Interviewer: What is the target, and where does the binder sit?

Designer: It is an Ig-like domain-containing protein from Nocardiopsis. Our nanobody covers strands and neighbouring loops rich in aromatic side chains. All structures and outcomes here are computed, not measured.

Interviewer: The target sequence is: MKHKRSTFLTTALAAAATAALLHAQPAWADTSCLSVPTDPALSASGTHVSAGARNGCGALTVLWLVRLATPTQPRTIQERALPAGTEGTVHVDCRRTGTHSYQAVVWDPNMMFNRTSSTVTLTC

The starting nanobody, numbered sequentially rather than by an antibody scheme, is: QVQLVESGGGSVQAGGSLRLSCAASGNITDNMVFGWFRQAPGKEREGVAALIPFIGRTYYADSVKGRFTVSLDNAKNTVYLQMNSLKPEDTALYYCAAYDFLREGYAGDERDYDYWGQGTQVTVSA

This is the structural model for those sequences.
Amino acid sequence: MKHKRSTFLTTALAAAATAALLHAQPAWADTSCLSVPTDPALSASGTHVSAGARNGCGALTVLWLVRLATPTQPRTIQERALPAGTEGTVHVDCRRTGTHSYQAVVWDPNMMFNRTSSTVTLTC
Amino acid sequence: QVQLVESGGGSVQAGGSLRLSCAASGNITDNMVFGWFRQAPGKEREGVAALIPFIGRTYYADSVKGRFTVSLDNAKNTVYLQMNSLKPEDTALYYCAAYDFLREGYAGDERDYDYWGQGTQVTVSA
């Protein structure tokens, strides 16, 4: 398993030296190379929901835009691959779908770990 | 609240097989990610395999590809790790772990797994 290393650094102290000395993380557990994806938002025209992320990892990562299920409609996922060192957005056409909750998820190269946006409710 | 209970560990000679089970209970959601981890004495815990059930995606560490298979029985909420062609290097305490990939409000890091079992020992003799 291959991951970029990450730690639970207290960003307020910028004490990276201590974390590097005592808590070097295994490569498989490192998500520091992933951005937190942006919160899903309506496009200016109001026709799409979009979210974005950056891939600072050395391998391909995957960005999801999840529309959560309701009692009458199933969950959907729009997926975009993000090549190493790139950034990008994922979009879904939301015309005539009404009100749904959305969340963006970006996965590490091994699909074991992720980072997530907030969940937002949008009316399209 | 999710609880995970591993079973199926034991001793086997090199070349043998074991199947580990991880029974999940509590508030299991369709968004669960399951992972198998292992820790040999004096070594750091490492990821072995992962499964995202509702899309059927699996991942395997390079050291176990082709020998180990992760699967899920949805009816029993039980994740399995089938371990074939075992080697002495596979000797470790094996953990099942899980998290909900849609949990709110936290930008995760490599410690994203919220729920852990107690571990089950696998010992492979030469």
């Amino acid at each position: 398993m291959k991951h970029k290393r990450s730690t639970f650094l207290t960003t307020a102290l910028a004490a990276a030296a201590t974390a590097a000395l005592l808590h070097a993380q295994p490569a498989w557990a490192d998500t520091s190379c992933l951005s937190v994806p942006t919160d899903p938002a309506l496009s200016a025209s109001g026709t799409h929901v979009s979210a974005g992320a950056r891939n600072g990892c050395g391998a391909l990562t995957v960005l999801w835009l999840v529309r959560l299920a309701t009692p009458t409609q199933p969950r959907t996922i729009q997926e975009r691959a993000l090549p190493a060192g790139t950034e990008g957005t994922v979009h879904v056409d939301c015309r005539r779908t009404g009100t749904h909750s959305y969340q963006a998820v970006v996965w590490d190269p091994n699909m074991m770990f992720n980072r997530t946006s907030s969940t937002v409710t949008l009316t399209c | 609240q999710v609880q995970l209970v591993e079973s199926g560990g034991g001793s086997v000679q090199a070349g043998g097989s074991l199947r580990l089970s991880c029974a999940a209970s509590g508030n299991i959601t369709d968004n669960m990610v399951f992972g198998w981890f292992r820790q040999a004495p004096g070594k750091e815990r490492e990821g072995v395999a992962a499964l995202i059930p509702f899309i059927g995606r699996t991942y395997y560490a390079d050291s176990v590809k082709g020998r180990f298979t992760v699967s899920l029985d949805n009816a029993k909420n039980t994740v399995y790790l089938q371990m074939n062609s075992l080697k002495p290097e596979d000797t470790a305490l094996y953990y099942c772990a899980a998290y909900d990939f849609l949990r709110e409000g936290y930008a995760g890091d490599e410690r994203d797994y919220d729920y852990w079992g107690q571990g089950t020992q696998v010992t492979v003799s030469a």

What does D109E do? This CDR3 aspartate has no stable contact.

Designer: It is predicted to be helpful and becomes the running best. The pose shifts, E109 grazes target N114, and binder Y59 and E110 gain contacts with target W28 and T31, so the benefit may be indirect.

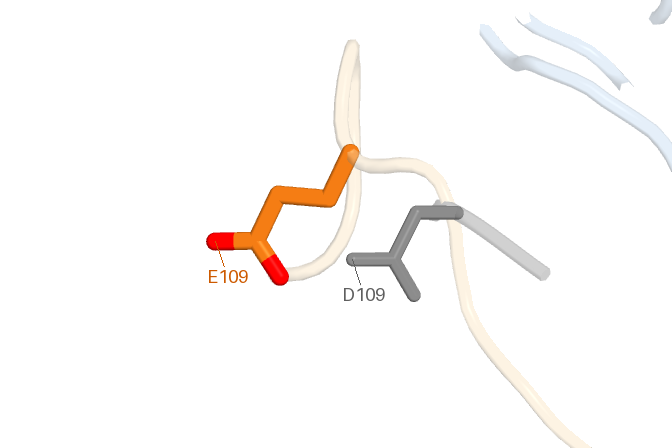
D109E is shown with the old side chain gray and the new orange; target residues, otherwise blue, are too distant to appear. Each close-up shows one of several predicted models, with close polar atoms joined by dashes; the text counts only contacts that most of the models share.

Interviewer: And Y99D+Y106W+A107S in CDR3? Y99 hydrogen-bonds to the target's M112 backbone, Y106 brushes target T116, and A107 rests against target S117 and S118.

Designer: Computed binding goes down sharply. No reliable pose emerges, so contacts cannot tell us which change is responsible.

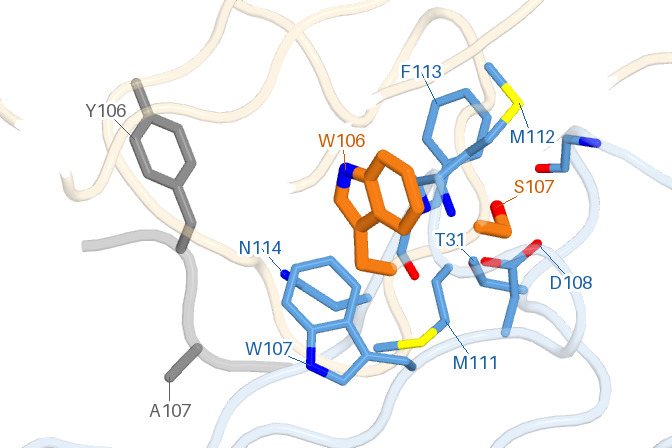
A107S and Y106W are overlaid on the earlier pose, with target W107, M112, F113 and N114.

Interviewer: What about D112S alone? This CDR3 aspartate only grazes target F113.

Designer: It is predicted to be harmful. The binder can no longer be placed with confidence, which so faint a contact does not explain.

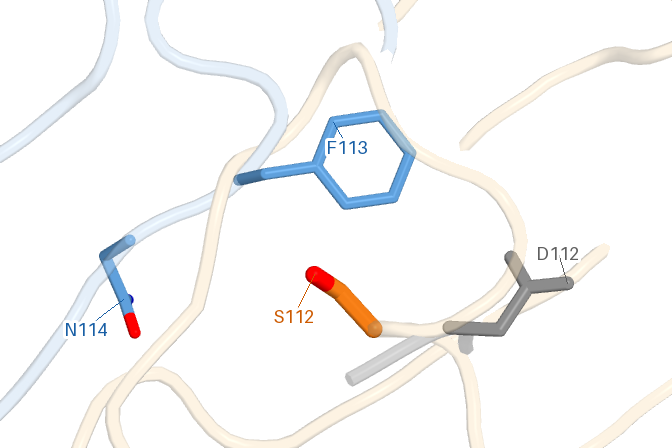
D112S is overlaid on the earlier pose beside target F113 and N114.

Interviewer: Take R57K+Y99A+Y113F. R57 in CDR2 touches target M111. Y99 and Y113 in CDR3 hydrogen-bond to the target's M112 backbone, and Y113 also meets target F113.

Designer: This variant is expected to be a weaker binder. In a different pose, K57 meets target W107, binder F113 meets target M112, and A99 has no lasting partner. Removing both tyrosine hydroxyls may release the target loop.

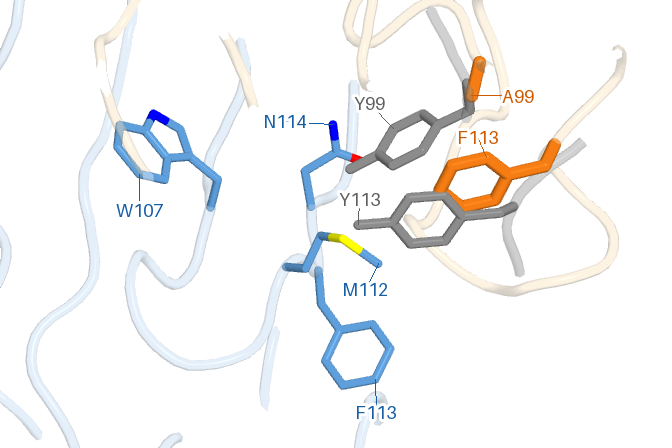
Y113F and Y99A appear with target W107, M112, F113 and N114.

Interviewer: How about Y59I+G108L+R111N? Y59 in CDR2 contacts target W28, N110 and M112. In CDR3, G108's backbone hydrogen-bonds to target R115 and T116, while R111 skims target F113.

Designer: It is predicted to diminish binding greatly, leaving no dependable pose. Leucine might crowd the close backbone approach that glycine allows, but that change is not isolated.

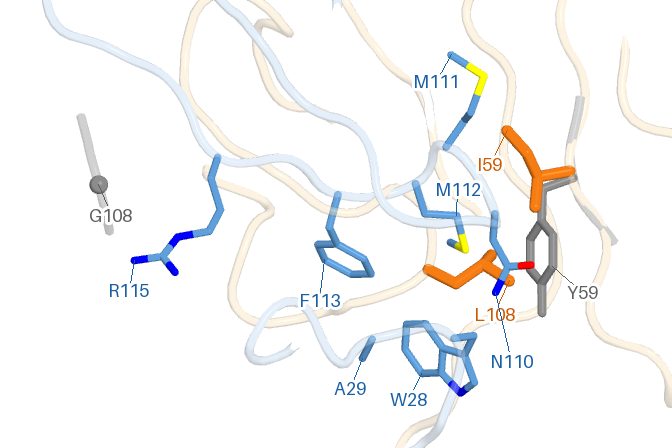
Y59I and G108L are overlaid on the earlier pose, with target W28, N110, M112 and R115.

Interviewer: What happens with Y99K+A107G+E110I in CDR3? Y99 bonds to the target's M112 backbone, A107 touches target S117 and S118, and E110 lies against target T31, near target D30.

Designer: Computed binding goes up sharply, making this the running best. In a shifted pose, K99 hydrogen-bonds to target N114's backbone and side chain, G107 brushes target V36 and R115, and I110 meets target S32. The new bonds and relief of repulsion from the acidic target D30 may both contribute.

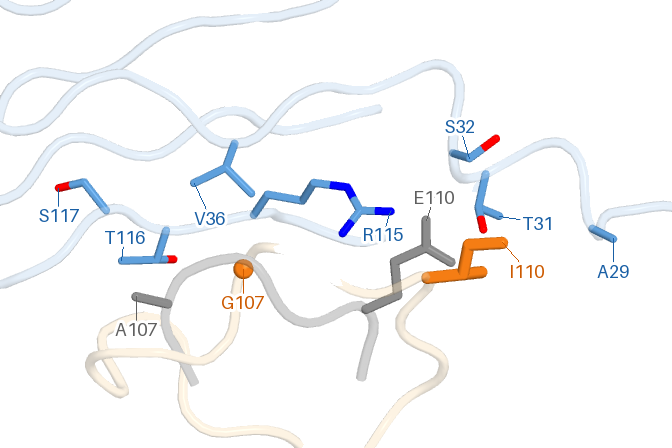
E110I and A107G appear with target T31, S32, V36 and R115.

Interviewer: And F101W+G107F+I110Q, also in CDR3? F101 contacts target W64, V105 and N114, with backbone bonds to target N114 and T116. G107 and I110 sit as you just described.

Designer: The combination is predicted to be very harmful. The binder docks differently, with W101 against target W64 and W107, F107 against target W107 and M112, and Q110 unengaged. The added bulk may not fit the previous arrangement.

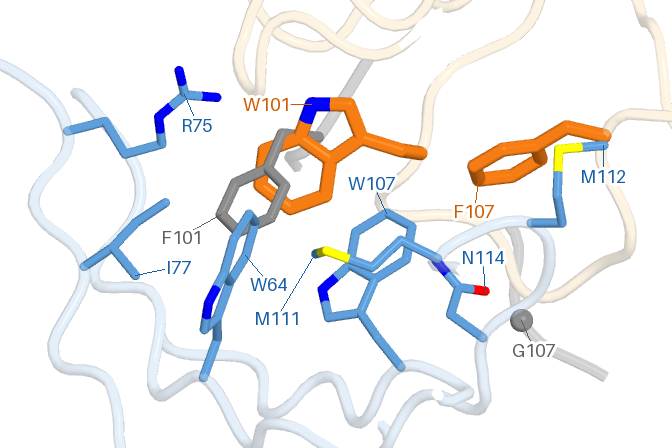
F101W and G107F appear with target W64, W107, M112 and N114.

Interviewer: Consider I55H+Y59M+F101I. In CDR2, I55 lies against target W64 and I77, and Y59 now against target W107 and P109. F101 sits as before.

Designer: We expect a much weaker binder. The pose shifts: H55 keeps target W64 and hydrogen-bonds to target E79, and M59 meets target N110 and M111, but I101 merely skims target Q103, V105 and N114. Losing the phenylalanine's broad packing surface is one plausible cause.

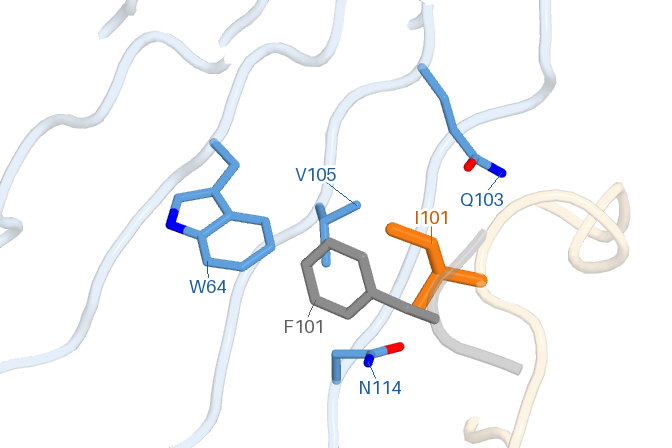
F101I appears with target W64, Q103, V105 and N114.

Interviewer: What does I55N alone do, replacing that isoleucine against target W64 and I77?

Designer: Computed binding goes down steeply. N55 hardly reaches target W64, and as the pose shifts, binder F54 loses its contact with target V66 and its backbone bond to target R75. This suggests the patch needs a hydrophobic partner, which a small polar amide cannot supply.

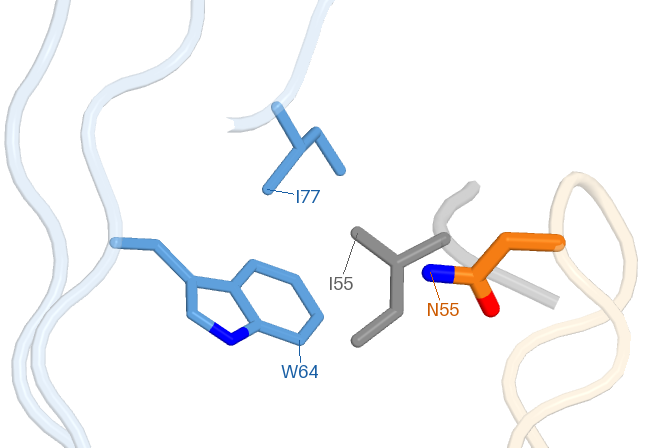
I55N appears with target W64 and I77.

Interviewer: And Y59T+E104D+D112S? Y59 touches target W107 and P109, E104 in CDR3 touches target S118, and D112 now has no regular partner.

Designer: This is predicted to boost binding and becomes the running best. T59 nestles against target N110 and M111, bonding to the former's backbone, while D104 bonds to the target's T116 backbone. The shifted pose also brings framework F37 against target M112 and F113. Short polar side chains may suit these backbone groups. D112S, predicted to be harmful alone earlier, may depend on context or be outweighed here.

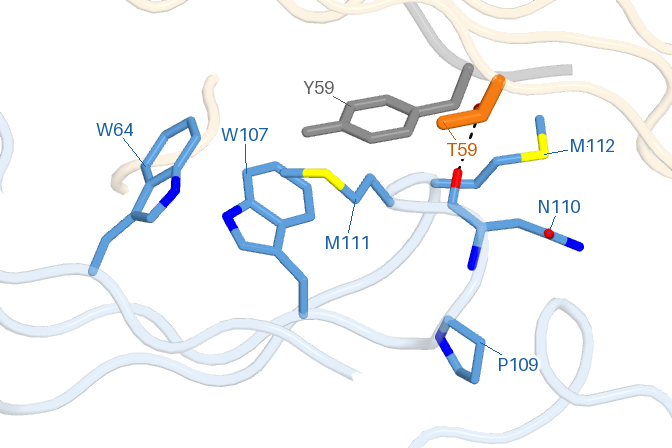
Y59T appears with target W107, P109, N110 and M111.

Interviewer: What of R103K+Y106S+E109S in CDR3? R103's backbone bonds to target N114, and Y106 leans on target R115. E109 hydrogen-bonds to target T31 and touches the like-charged target D30.

Designer: It is predicted to be harmless but no real gain, so the running best stays. K103 and S106 make only glancing contacts, while S109 bonds to the target's A29 backbone and touches target F113. Lost contacts and reduced repulsion may roughly cancel.

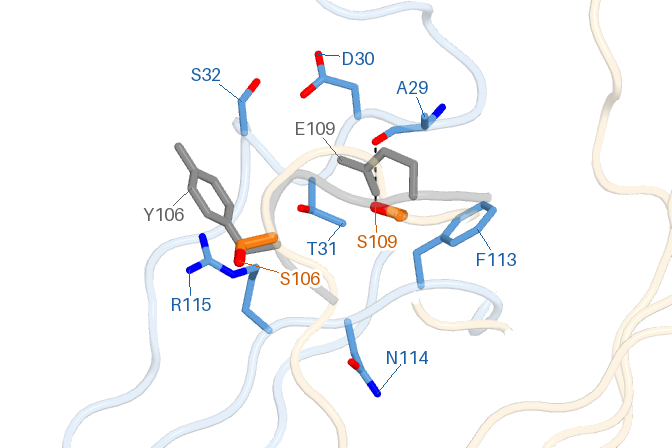
E109S and Y106S appear with target A29, D30, F113 and R115.

Interviewer: How does F54Y+D104E+Y113K fare? F54 in CDR2 rests on target R75 and I77, and D104 bonds to the target's T116 backbone. Y113 lies against target M112 and F113, bonding to the former's backbone.

Designer: It is expected to be a far weaker binder, and its pose is uncertain. Losing the ring and hydroxyl of Y113 could matter, though these changes come together.

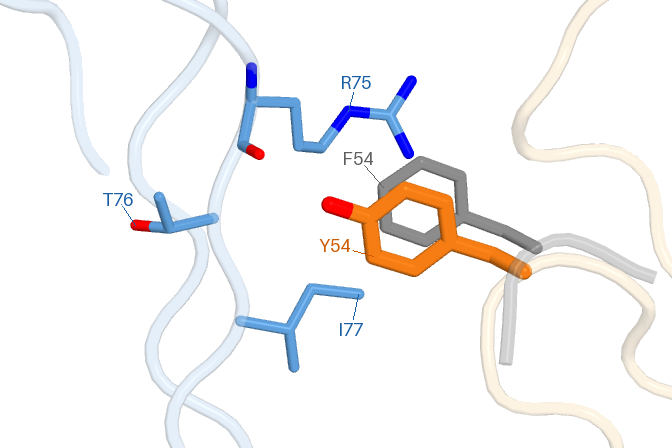
F54Y is overlaid on the earlier pose beside target R75, T76 and I77.

Interviewer: And F54Y by itself, at that contact with target R75 and I77?

Designer: Computed binding is essentially unchanged, and the change is not kept. Y54 holds both contacts, so either ring seems to serve. That points to D104E, Y113K or the combination in the previous variant.

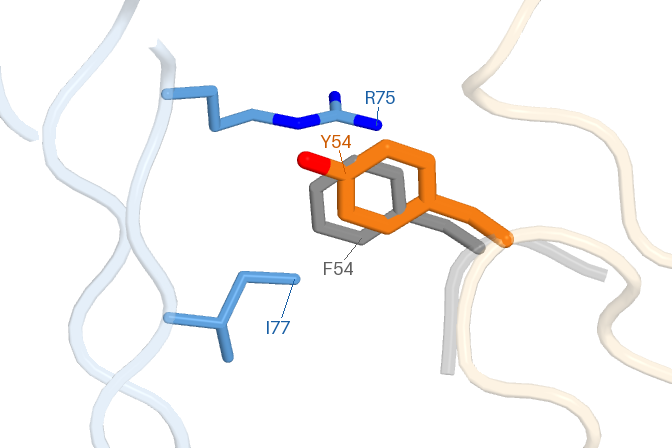
F54Y appears with target R75 and I77.

Interviewer: What about F54Y+K99E+I110Y? F54 sits as before, K99 hydrogen-bonds to target N114, and I110 now touches target F113.

Designer: It is predicted to diminish binding markedly. Y54 adds a bond to the target's R75 backbone, E99 still bonds to target N114, and Y110 meets target H3. But the pose shifts, and binder F101, L102 and D104 lose hydrogen bonds. The charge reversal or the larger ring may displace CDR3.

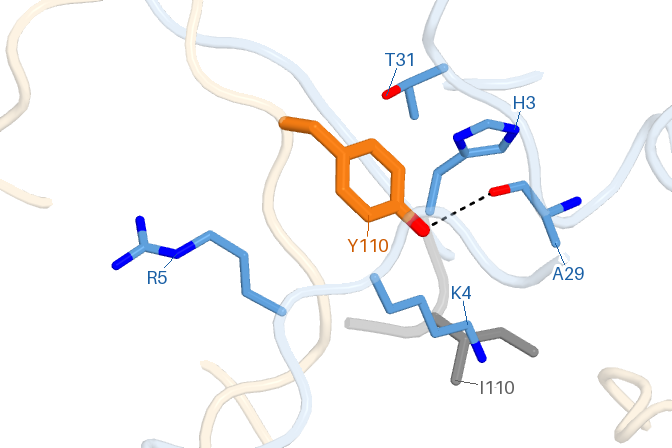
I110Y appears with target H3, A29 and T31, the old binder overlaid on the new pose.

Interviewer: And A50L+Y106L+Y113W? A50 in CDR2 touches target M112, Y106 touches target R115, and Y113 holds target M112 and F113.

Designer: Computed binding goes down a long way. L50 reaches target M111 and M112, but L106 and W113 have no steady partners, and the shifted binder loses hydrogen bonds from T59 and K99. Extra bulk around target M112 may unseat it.

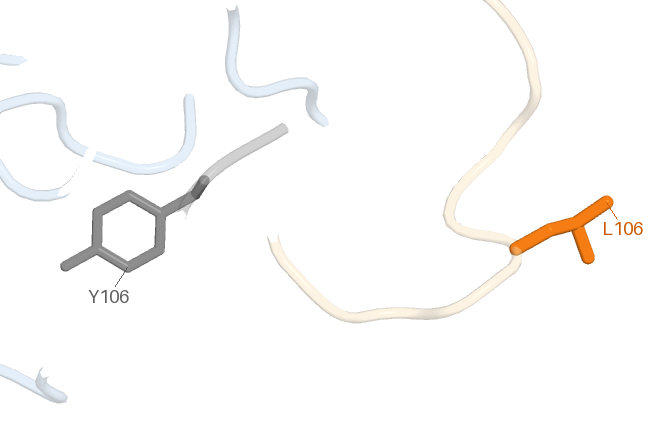
Y106L is shown with the old binder overlaid on the new pose and no target residue near enough to draw.

Interviewer: Which design is best overall?

Designer: The one carrying Y59T+Y99K+E104D+A107G+D109E+E110I+D112S. It is expected to be a much stronger binder than the start, with a confidently modelled interface.

Its sequence is: QVQLVESGGGSVQAGGSLRLSCAASGNITDNMVFGWFRQAPGKEREGVAALIPFIGRTTYADSVKGRFTVSLDNAKNTVYLQMNSLKPEDTALYYCAAKDFLRDGYGGEIRSYDYWGQGTQVTVSA

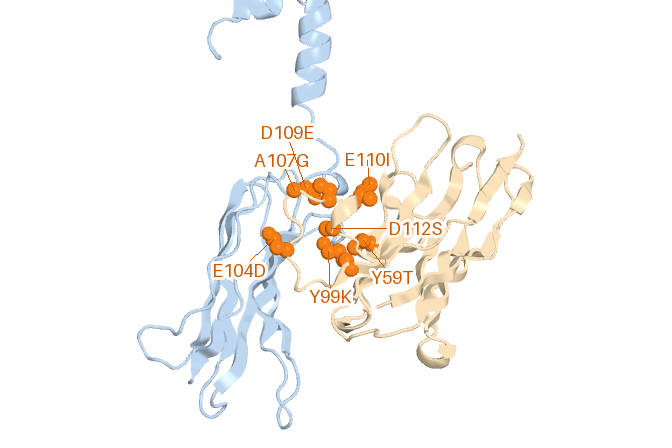
The whole complex shows the target in pale blue, the binder in pale orange and side chains differing from the start as orange spheres.

Interviewer: So what does this target want from a binder?

Designer: The predictions favor hydrophobic cover for target W64, I77 and W107, supplied by binder I52, I55, F101 and either phenylalanine or tyrosine at 54. Around target M112 and F113, they favor binder F37, a small A50, and Y113, whose ring packs while it hydrogen-bonds to the backbone.

They also favor polar anchors: binder T59 to target N110, K99 to target N114, and D104 to target T116, alongside bonds from the CDR3 backbone. Those side chains come in groups of changes, so none earns sole credit.

The clearest thing to avoid is asparagine at binder position 55. With less certainty, since the changes are combined, the predictions also disfavor an acid at 99, replacing F101 or Y113, and bulky side chains at binder positions 50, 107 and 108.